A binder for this site on a HEPN domain-containing protein from Paenibacillus has to solve a mixed chemical problem. The surface is built from helices and short loops, with aromatic and aliphatic side chains lying among serines and charged groups. Covering the nonpolar parts releases ordered water, but covering a polar group costs energy unless the binder supplies a new partner for it.

The target sequence is: MRYSEATKLLLKKSEGSFQSAKTDIENQIYDRAVSSLYYSAFQAVTAYMLHKEIRSKSHTQVRSFVNNELIRPGLISIELGKMYNKLMDMRSDADYSDTVTFTKDQVERLFEKVREFNLSIRNII

The starting binder, a nanobody, is: DVQLQASGGGSVQAGGSLRLSCVASQNIFFFMAMGWYRQVPGSQRERVALITDGRTKYAGSVEGRFTISRDNAKNSIYLQMNNLKPEDSAVYYCRASDEHRYWGQGTQVTVSS

Here is the predicted structure of the unmutated complex.
Amino acid sequence: MRYSEATKLLLKKSEGSFQSAKTDIENQIYDRAVSSLYYSAFQAVTAYMLHKEIRSKSHTQVRSFVNNELIRPGLISIELGKMYNKLMDMRSDADYSDTVTFTKDQVERLFEKVREFNLSIRNII
Amino acid sequence: DVQLQASGGGSVQAGGSLRLSCVASQNIFFFMAMGWYRQVPGSQRERVALITDGRTKYAGSVEGRFTISRDNAKNSIYLQMNNLKPEDSAVYYCRASDEHRYWGQGTQVTVSS
Repeated sequence: MRYSEATKLLLKKSEGSFQSAKTDIENQIYDRAVSSLYYSAFQAVTAYMLHKEIRSKSHTQVRSFVNNELIRPGLISIELGKMYNKLMDMRSDADYSDTVTFTKDQVERLFEKVREFNLSIRNII
Repeated sequence: DVQLQASGGGSVQAGGSLRLSCVASQNIFFFMAMGWYRQVPGSQRERVALITDGRTKYAGSVEGRFTISRDNAKNSIYLQMNNLKPEDSAVYYCRASDEHRYWGQGTQVTVSS
């Protein structure tokens, strides 16, 4: 199946952010890993939306798309949708507070869920 | 490369108002957060206001007096500063974040008694 150049670029950025998260976890920089994991999932969804010729103007609109157009119709599992919503909240909390910390176990579980999420997006694109 | 251009600073008497602007060189949709920070000489930068696409936060010292806003069509954020006080005098910087953090050039605000 053929993707536009813009869609390919976003999928590449998503994979890059995912690999950055892996490096951050290896270096025990868990707050950066959460940010990279969020952007990996966000860019994957944005690539899907662009491929479907759907444009978004905000992170909240992308989250609404995940919930209403991916989870509700059953294209992506409810568990992965809950992960996306939690990951966005965790990323946002890090912007508002320097005292927010994440454990290795939390971040490693998120890493595996983002891998599943990104594969699920690629399978339906 | 992301560039942020802050403007709108100046001198004003206590009780006056100023509006700061920050224009980004790229589509600001991708930034999770943007905000305004300020710094007086000899001190660390402090956060004044933060905006995401659905939520704002303010430093306690400016709440009720300052309003941050965002205009995606103009790739800009703004800080409306009302009822200015001498302690608001500082260099104001805008900031944007995605996976990385970007700072604008400062704009001086001076509030005299």

Numbering runs sequentially along each chain and follows no antibody scheme. All complexes here are computer models, so both the contacts and the binding outcomes are predictions rather than measurements. Each design is made from, and compared with, the best one so far, called the template. Mutations always refer to the binder.

## Design 1: positions 30 and 50

F30V+L50W is less likely to bind than the starting template, by the model. In the template, binder Phe30 in CDR1 rests on target Phe42 and makes backbone hydrogen bonds to target Tyr39 and His59, while binder Leu50 in CDR2 lies against target Asp95 and Tyr96. Valine may be too short to replace the ring, and tryptophan too large to replace the leucine. The model cannot place this binder reliably, so neither idea can be checked, and the template stays.

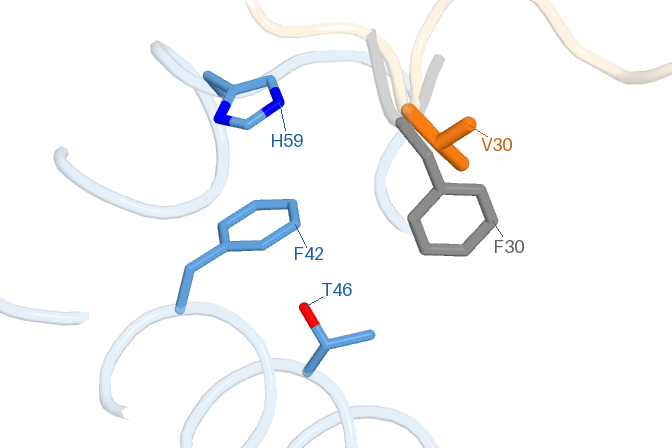
F30V, laid onto the template's pose, near target Phe42, Thr46 and His59, with the old side chain gray, the new one orange and target residues blue. Each close-up shows one of several predicted models, with close polar atoms joined by dashes; the text counts only contacts that most of the models share.

## Design 2: positions 30, 50 and 57

With F30L+L50Y+K57D, predicted binding becomes far less likely. Again binder position 30 loses its ring and position 50 gains one. In addition, binder Lys57, a CDR2 residue lying on target Tyr96, becomes a short acid that could be repelled by target Asp95. No dependable pose emerges, and the loss cannot be assigned to any one mutation.

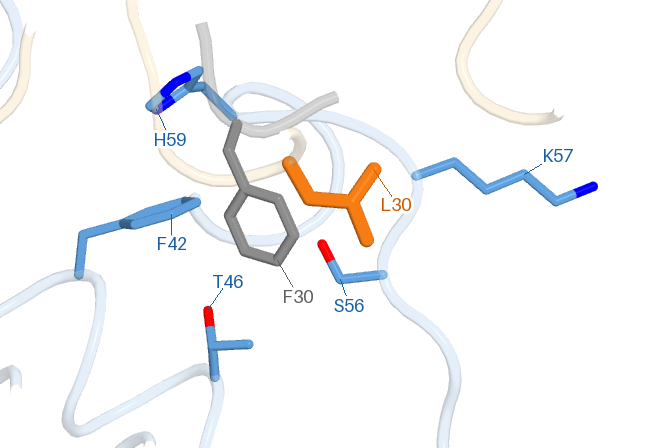
F30L beside target Phe42, Thr46, Ser56, Lys57 and His59.

## Design 3: position 32

M32P alone makes the binder far less likely to bind in the model. Binder Met32, in CDR1, reaches into a pocket lined by target Tyr38, His59, Met88, Arg91 and Ser92, and its backbone hydrogen-bonds to target Tyr39. Proline has little reach, lacks a backbone NH and restricts the shape of the loop. There is no trustworthy pose to inspect, but an emptied pocket or a distorted CDR1 could each explain the result.

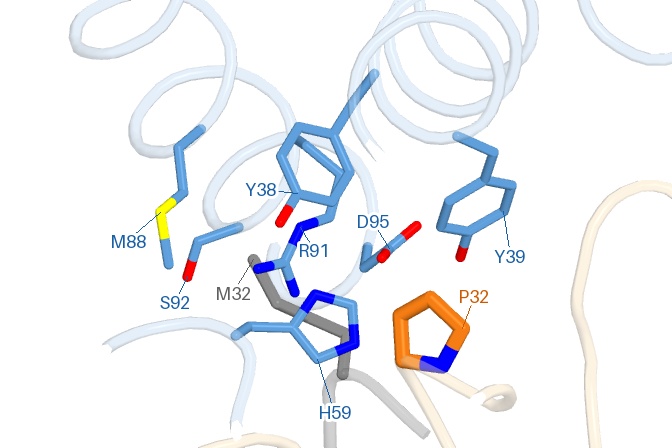
M32P among target Tyr38, Tyr39, His59, Met88, Arg91, Ser92 and Asp95.

## Design 4: position 32

M32F is more likely to bind, by the model, and becomes the template. Binder Phe32 keeps the methionine's pocket contacts and its backbone hydrogen bond, and now packs against target Tyr39 as well. A flat, rigid ring probably fills this partly aromatic pocket better, and gives up less freedom on binding than a flexible methionine. Because only one residue changes, the gain belongs to this position.

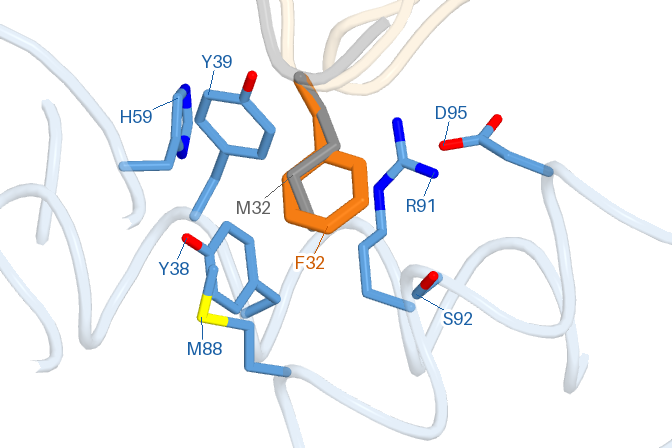
M32F among target Tyr38, Tyr39, His59, Met88, Arg91, Ser92 and Asp95.

## Design 5: positions 55 and 99

The model rates R55S+E99P far less likely to bind. In the template, binder Arg55 in CDR2 lies along target Tyr96, and binder Glu99 in CDR3 hydrogen-bonds to target Ser17 while resting on Tyr39. Serine lacks the arginine's reach, and proline has no side-chain group to accept a hydrogen bond. Either loss could matter, and the pose is too uncertain to tell them apart.

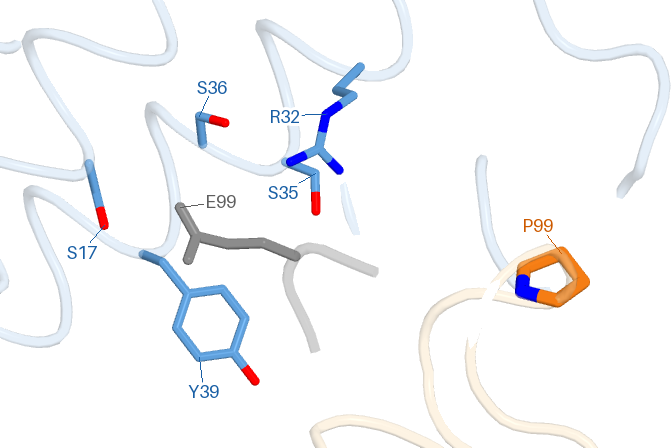
E99P, laid onto the template's pose, near target Ser17, Arg32, Ser35, Ser36 and Tyr39.

## Design 6: positions 55, 56 and 101

R55K+T56I+R101Y leaves the predicted chance of binding about where it was. Binder Lys55 covers target Tyr96 as the arginine did. Its neighbor Ile56 just grazes that ring, where the threonine had no steady contact. In CDR3, binder Arg101 sat near the like charge of target Arg91, and Tyr101 instead hydrogen-bonds to target Asp95. That looks favorable, yet the set brings no net gain and is not kept.

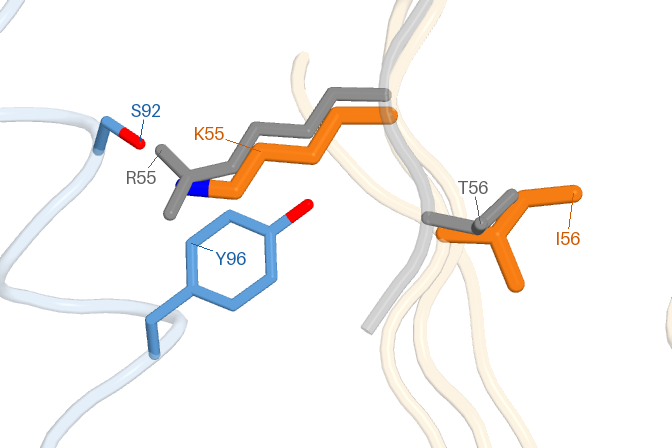
R55K and T56I beside target Ser92 and Tyr96.

## Design 7: positions 55 and 101

R55K+R101Y is about as likely to bind as the template, by the model. Binder Lys55 packs on target Tyr96 and adds a backbone hydrogen bond to it. Binder Tyr101 only brushes target Ala94 and Asp95, while the unmutated binder Arg95 gains a salt bridge to target Asp95. Omitting Ile56 makes little difference, and lysine appears to be a fair substitute for arginine at 55. The template is unchanged.

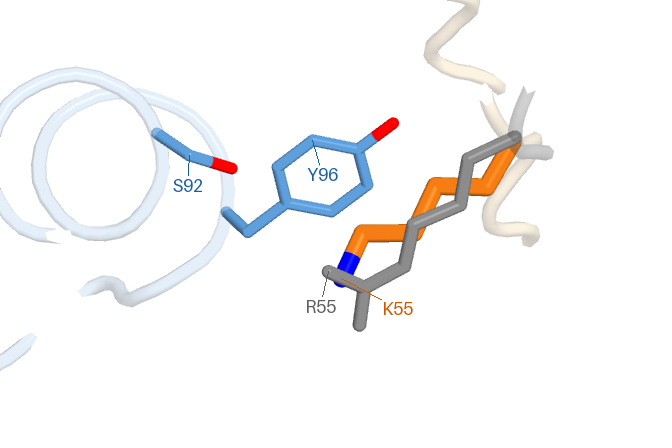
R55K beside target Ser92 and Tyr96.

## Design 8: position 101

On its own, R101Y makes modeled binding neither more nor less likely. The positive charge near target Arg91 is gone, binder Tyr101 lightly touches target Asp95, and the salt bridge from binder Arg95 appears again. These contacts do not explain the lack of gain, although charge interactions exposed to water are often weak. The mutation is not adopted here.

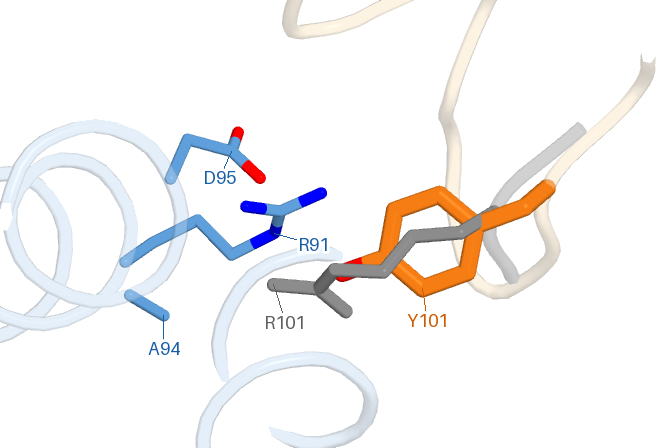
R101Y near target Arg91, Ala94 and Asp95.

## Design 9: positions 29 and 101

F29Y+R101Y also comes out level with the template in predicted binding. Binder Phe29, in CDR1, lies across the target loop of Ser56, Lys57 and Ser58. Tyr29 keeps the first two contacts, loses Ser58 and gains a backbone hydrogen bond to target His59, while binder Tyr101 again only skims target Asp95. The polar loop seems to accept either ring, and the template stays.

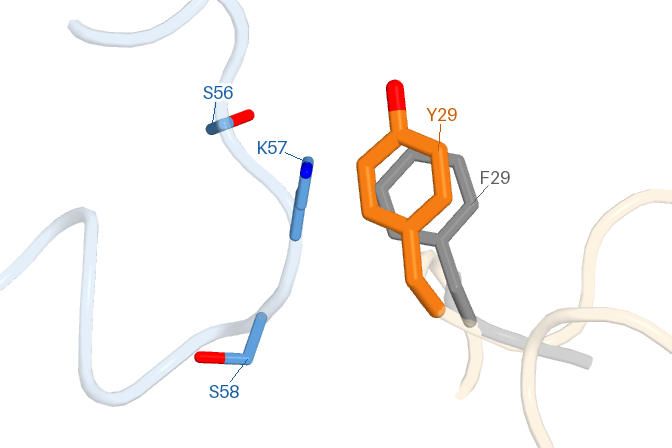
F29Y against target Ser56, Lys57 and Ser58.

## Design 10: positions 29 and 31

For F29I+F31D, the model makes binding far less likely and finds no reliable pose. Branched isoleucine replaces the flat ring that lay on the target loop. Binder Phe31 makes only glancing contact with target Tyr39 and His59, but it may help support CDR1, a job that a small, charged aspartate could do poorly. The two effects cannot be separated.

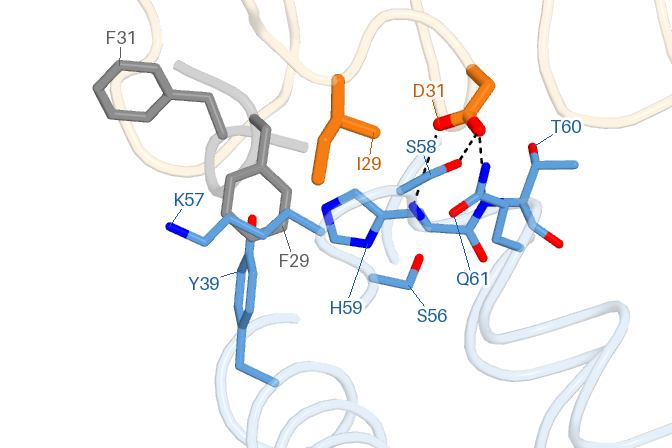
F29I and F31D near target Tyr39, Ser56, Lys57, Ser58, His59, Thr60 and Gln61.

## Design 11: positions 32, 50 and 53

F32T+L50F+D53L is far less likely to bind, according to the model. Threonine would leave much of the pocket around binder Phe32 unfilled, and phenylalanine adds bulk where binder Leu50 meets target Asp95 and Tyr96. Binder Asp53, in CDR2, accepts hydrogen bonds from the backbone of target His59 and Thr60, which a leucine side chain cannot do. With no credible pose, all three remain possible causes.

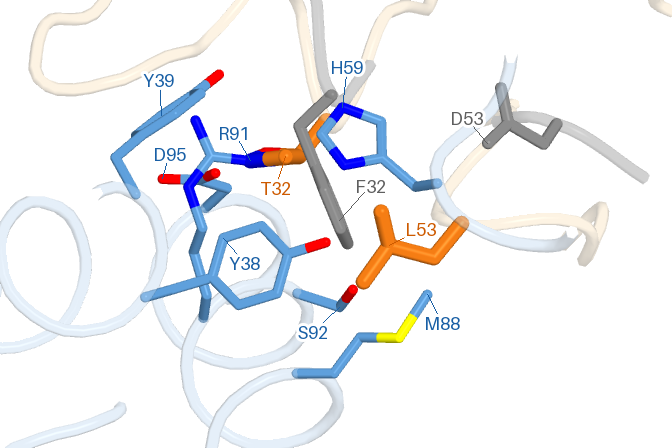
F32T and D53L, with target Tyr38, Tyr39, His59, Met88, Arg91, Ser92 and Asp95.

## Design 12: positions 52 and 101

T52G+R101Y raises the predicted likelihood of binding, and both mutations enter the template. Binder Thr52, in CDR2, packed on target Tyr96, whereas Gly52 makes a backbone hydrogen bond to it. Binder Arg55 gains a hydrogen bond to target Ser92, and target Asp95 now has a hydrogen bond with binder Tyr101 and a salt bridge with binder Arg95.

Removing a side chain may let CDR2 settle more closely around target Tyr96. Since R101Y alone was neutral, the glycine probably contributes, but it may need the tyrosine to do so.

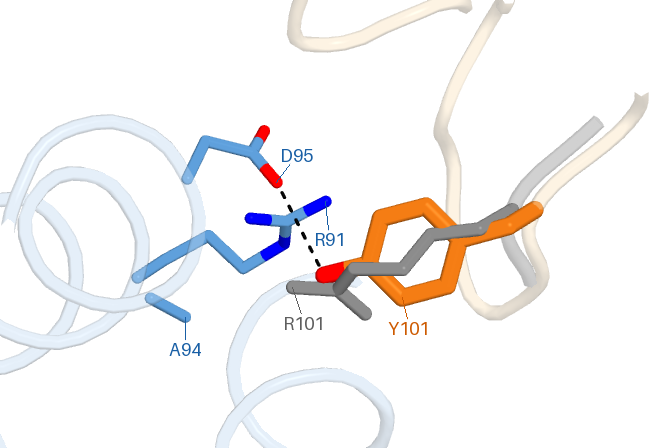
R101Y near target Arg91, Ala94 and Asp95.

## Design 13: positions 32 and 55

Binding is far less likely with F32V+R55A, by the model, and the pose becomes uncertain. Valine is nonpolar but probably too short to reach the pocket walls that binder Phe32 touches. Alanine cannot reproduce binder Arg55's hydrogen bond to target Ser92 or its cover of Tyr96. The result fits earlier designs with small residues at these positions, though it isolates neither.

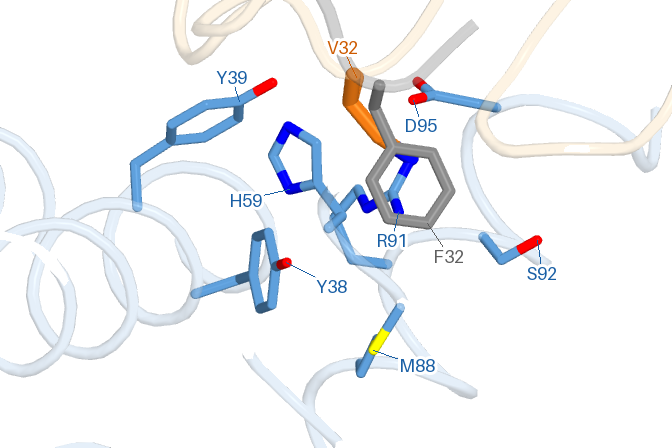
F32V among target Tyr38, Tyr39, His59, Met88, Arg91, Ser92 and Asp95.

## Design 14: positions 29, 30 and 55

The model finds F29Y+F30W+R55K more likely to bind, and all three mutations are carried forward. Binder Tyr29 rests on target Lys57, as Phe29 did in the template, and binder Lys55 preserves the arginine's contacts with target Ser92 and Tyr96. Binder Trp30 keeps the backbone hydrogen bonds and the contact with target Phe42, and extends to target Leu10, Gln43 and Thr46.

The larger ring plausibly covers helical surface that phenylalanine left open. Designs containing F29Y or R55K were neutral earlier, which points toward the tryptophan, although it is never tested alone.

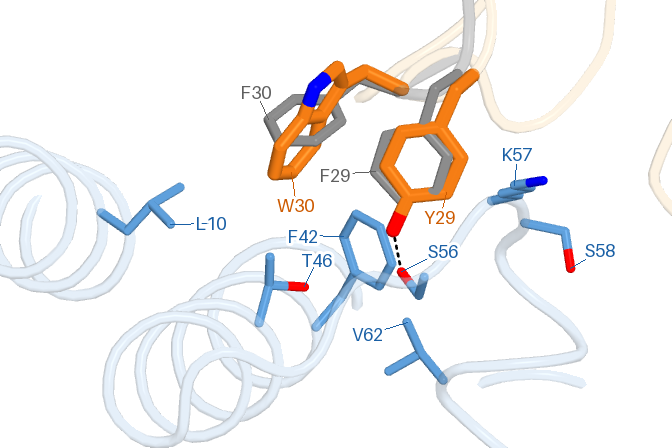
F30W and F29Y with target Leu10, Phe42, Thr46, Ser56, Lys57, Ser58 and Val62.

## Design 15: position 55

K55I is less likely to bind in the model, so the lysine stays. Binder Ile55 still packs on target Tyr96, but the hydrogen bond to target Ser92 disappears. Over in CDR3, binder Asp98 also loses a backbone hydrogen bond to target Ser35. Nonpolar contact alone seems insufficient here, since lysine and arginine both offer a long chain for the ring and a charged tip that can donate hydrogen bonds.

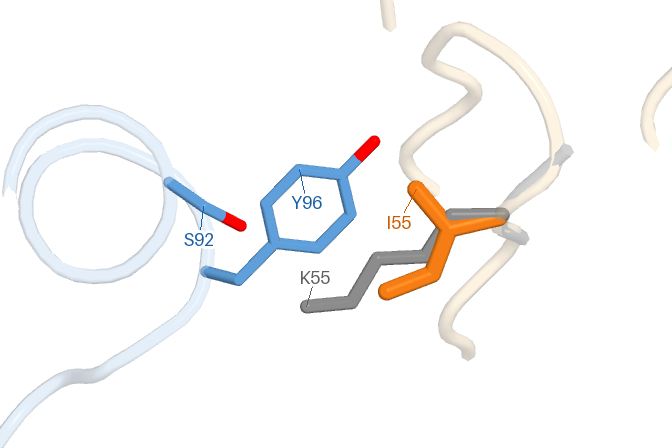
K55I beside target Ser92 and Tyr96.

## Design 16: positions 31, 51 and 101

F31N+I51R+Y101R is predicted to be far less likely to bind, and yields no reliable pose. Arg101 would give up the tyrosine's hydrogen bond to target Asp95 and restore a positive charge near target Arg91, although earlier templates tolerated it. Binder Phe31 and Ile51 hardly meet the target, the former near Tyr39 and His59 and the latter near Tyr96. Their contacts do not explain so large a loss, but polar replacements might unsettle the binder's own packing.

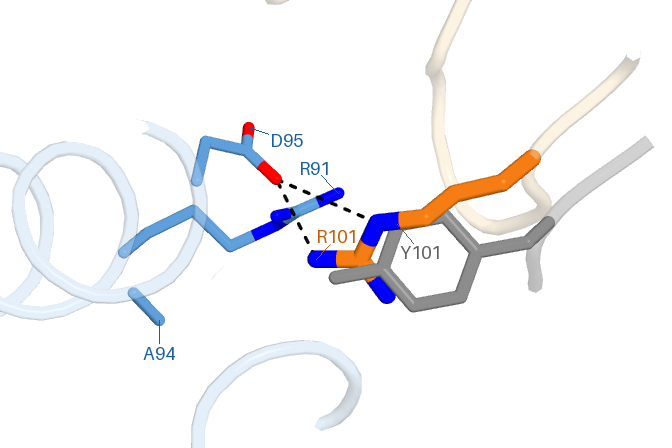
Y101R near target Arg91, Ala94 and Asp95.

## What the target asks of a binder

The best design is design 14, which carries F29Y+F30W+M32F+T52G+R55K+R101Y. By the model, it is far more likely to bind than the starting nanobody, and its interface is predicted with confidence.

Its sequence is: DVQLQASGGGSVQAGGSLRLSCVASQNIYWFFAMGWYRQVPGSQRERVALIGDGKTKYAGSVEGRFTISRDNAKNSIYLQMNNLKPEDSAVYYCRASDEHYYWGQGTQVTVSS

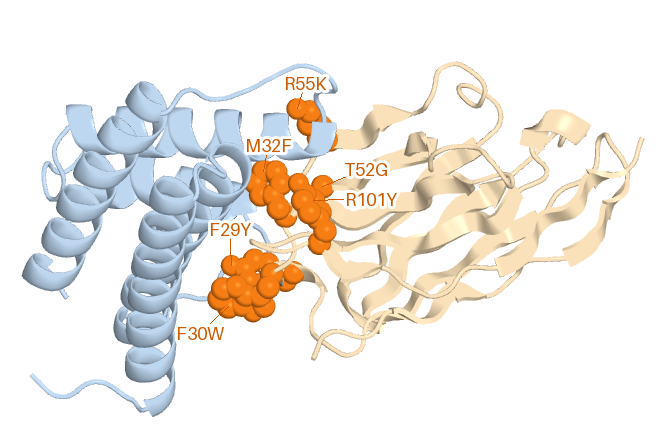
The whole final complex, with the target pale blue, the binder pale orange and side chains that differ from the start as orange spheres.

The predictions favor an aromatic CDR1. The clearest case is phenylalanine at binder position 32, in the pocket of target Tyr38, His59, Met88, Arg91 and Ser92. The best design also has tryptophan at 30, spread over target Phe42 and its neighbors, while either phenylalanine or tyrosine serves at 29.

Around target Tyr96, the model favors a close-fitting CDR2, with leucine at binder position 50, glycine at 52, and lysine or arginine at 55 reaching target Ser92. Polar partners complete the modeled interface: binder Asp53 meets the backbone of target His59 and Thr60, binder Glu99 meets target Ser17, and binder Arg95 and Tyr101 share target Asp95.

The firmest predicted warnings are against proline at binder position 32 and isoleucine at 55. Designs with small residues at 32 or 55, aliphatic ones at 29 or 30, rings at 50, polar residues at 31 or 51, or replacements for Asp53, Lys57 or Glu99 also fare worse in the model, but those mutations always come in combination, so each is a tentative caution.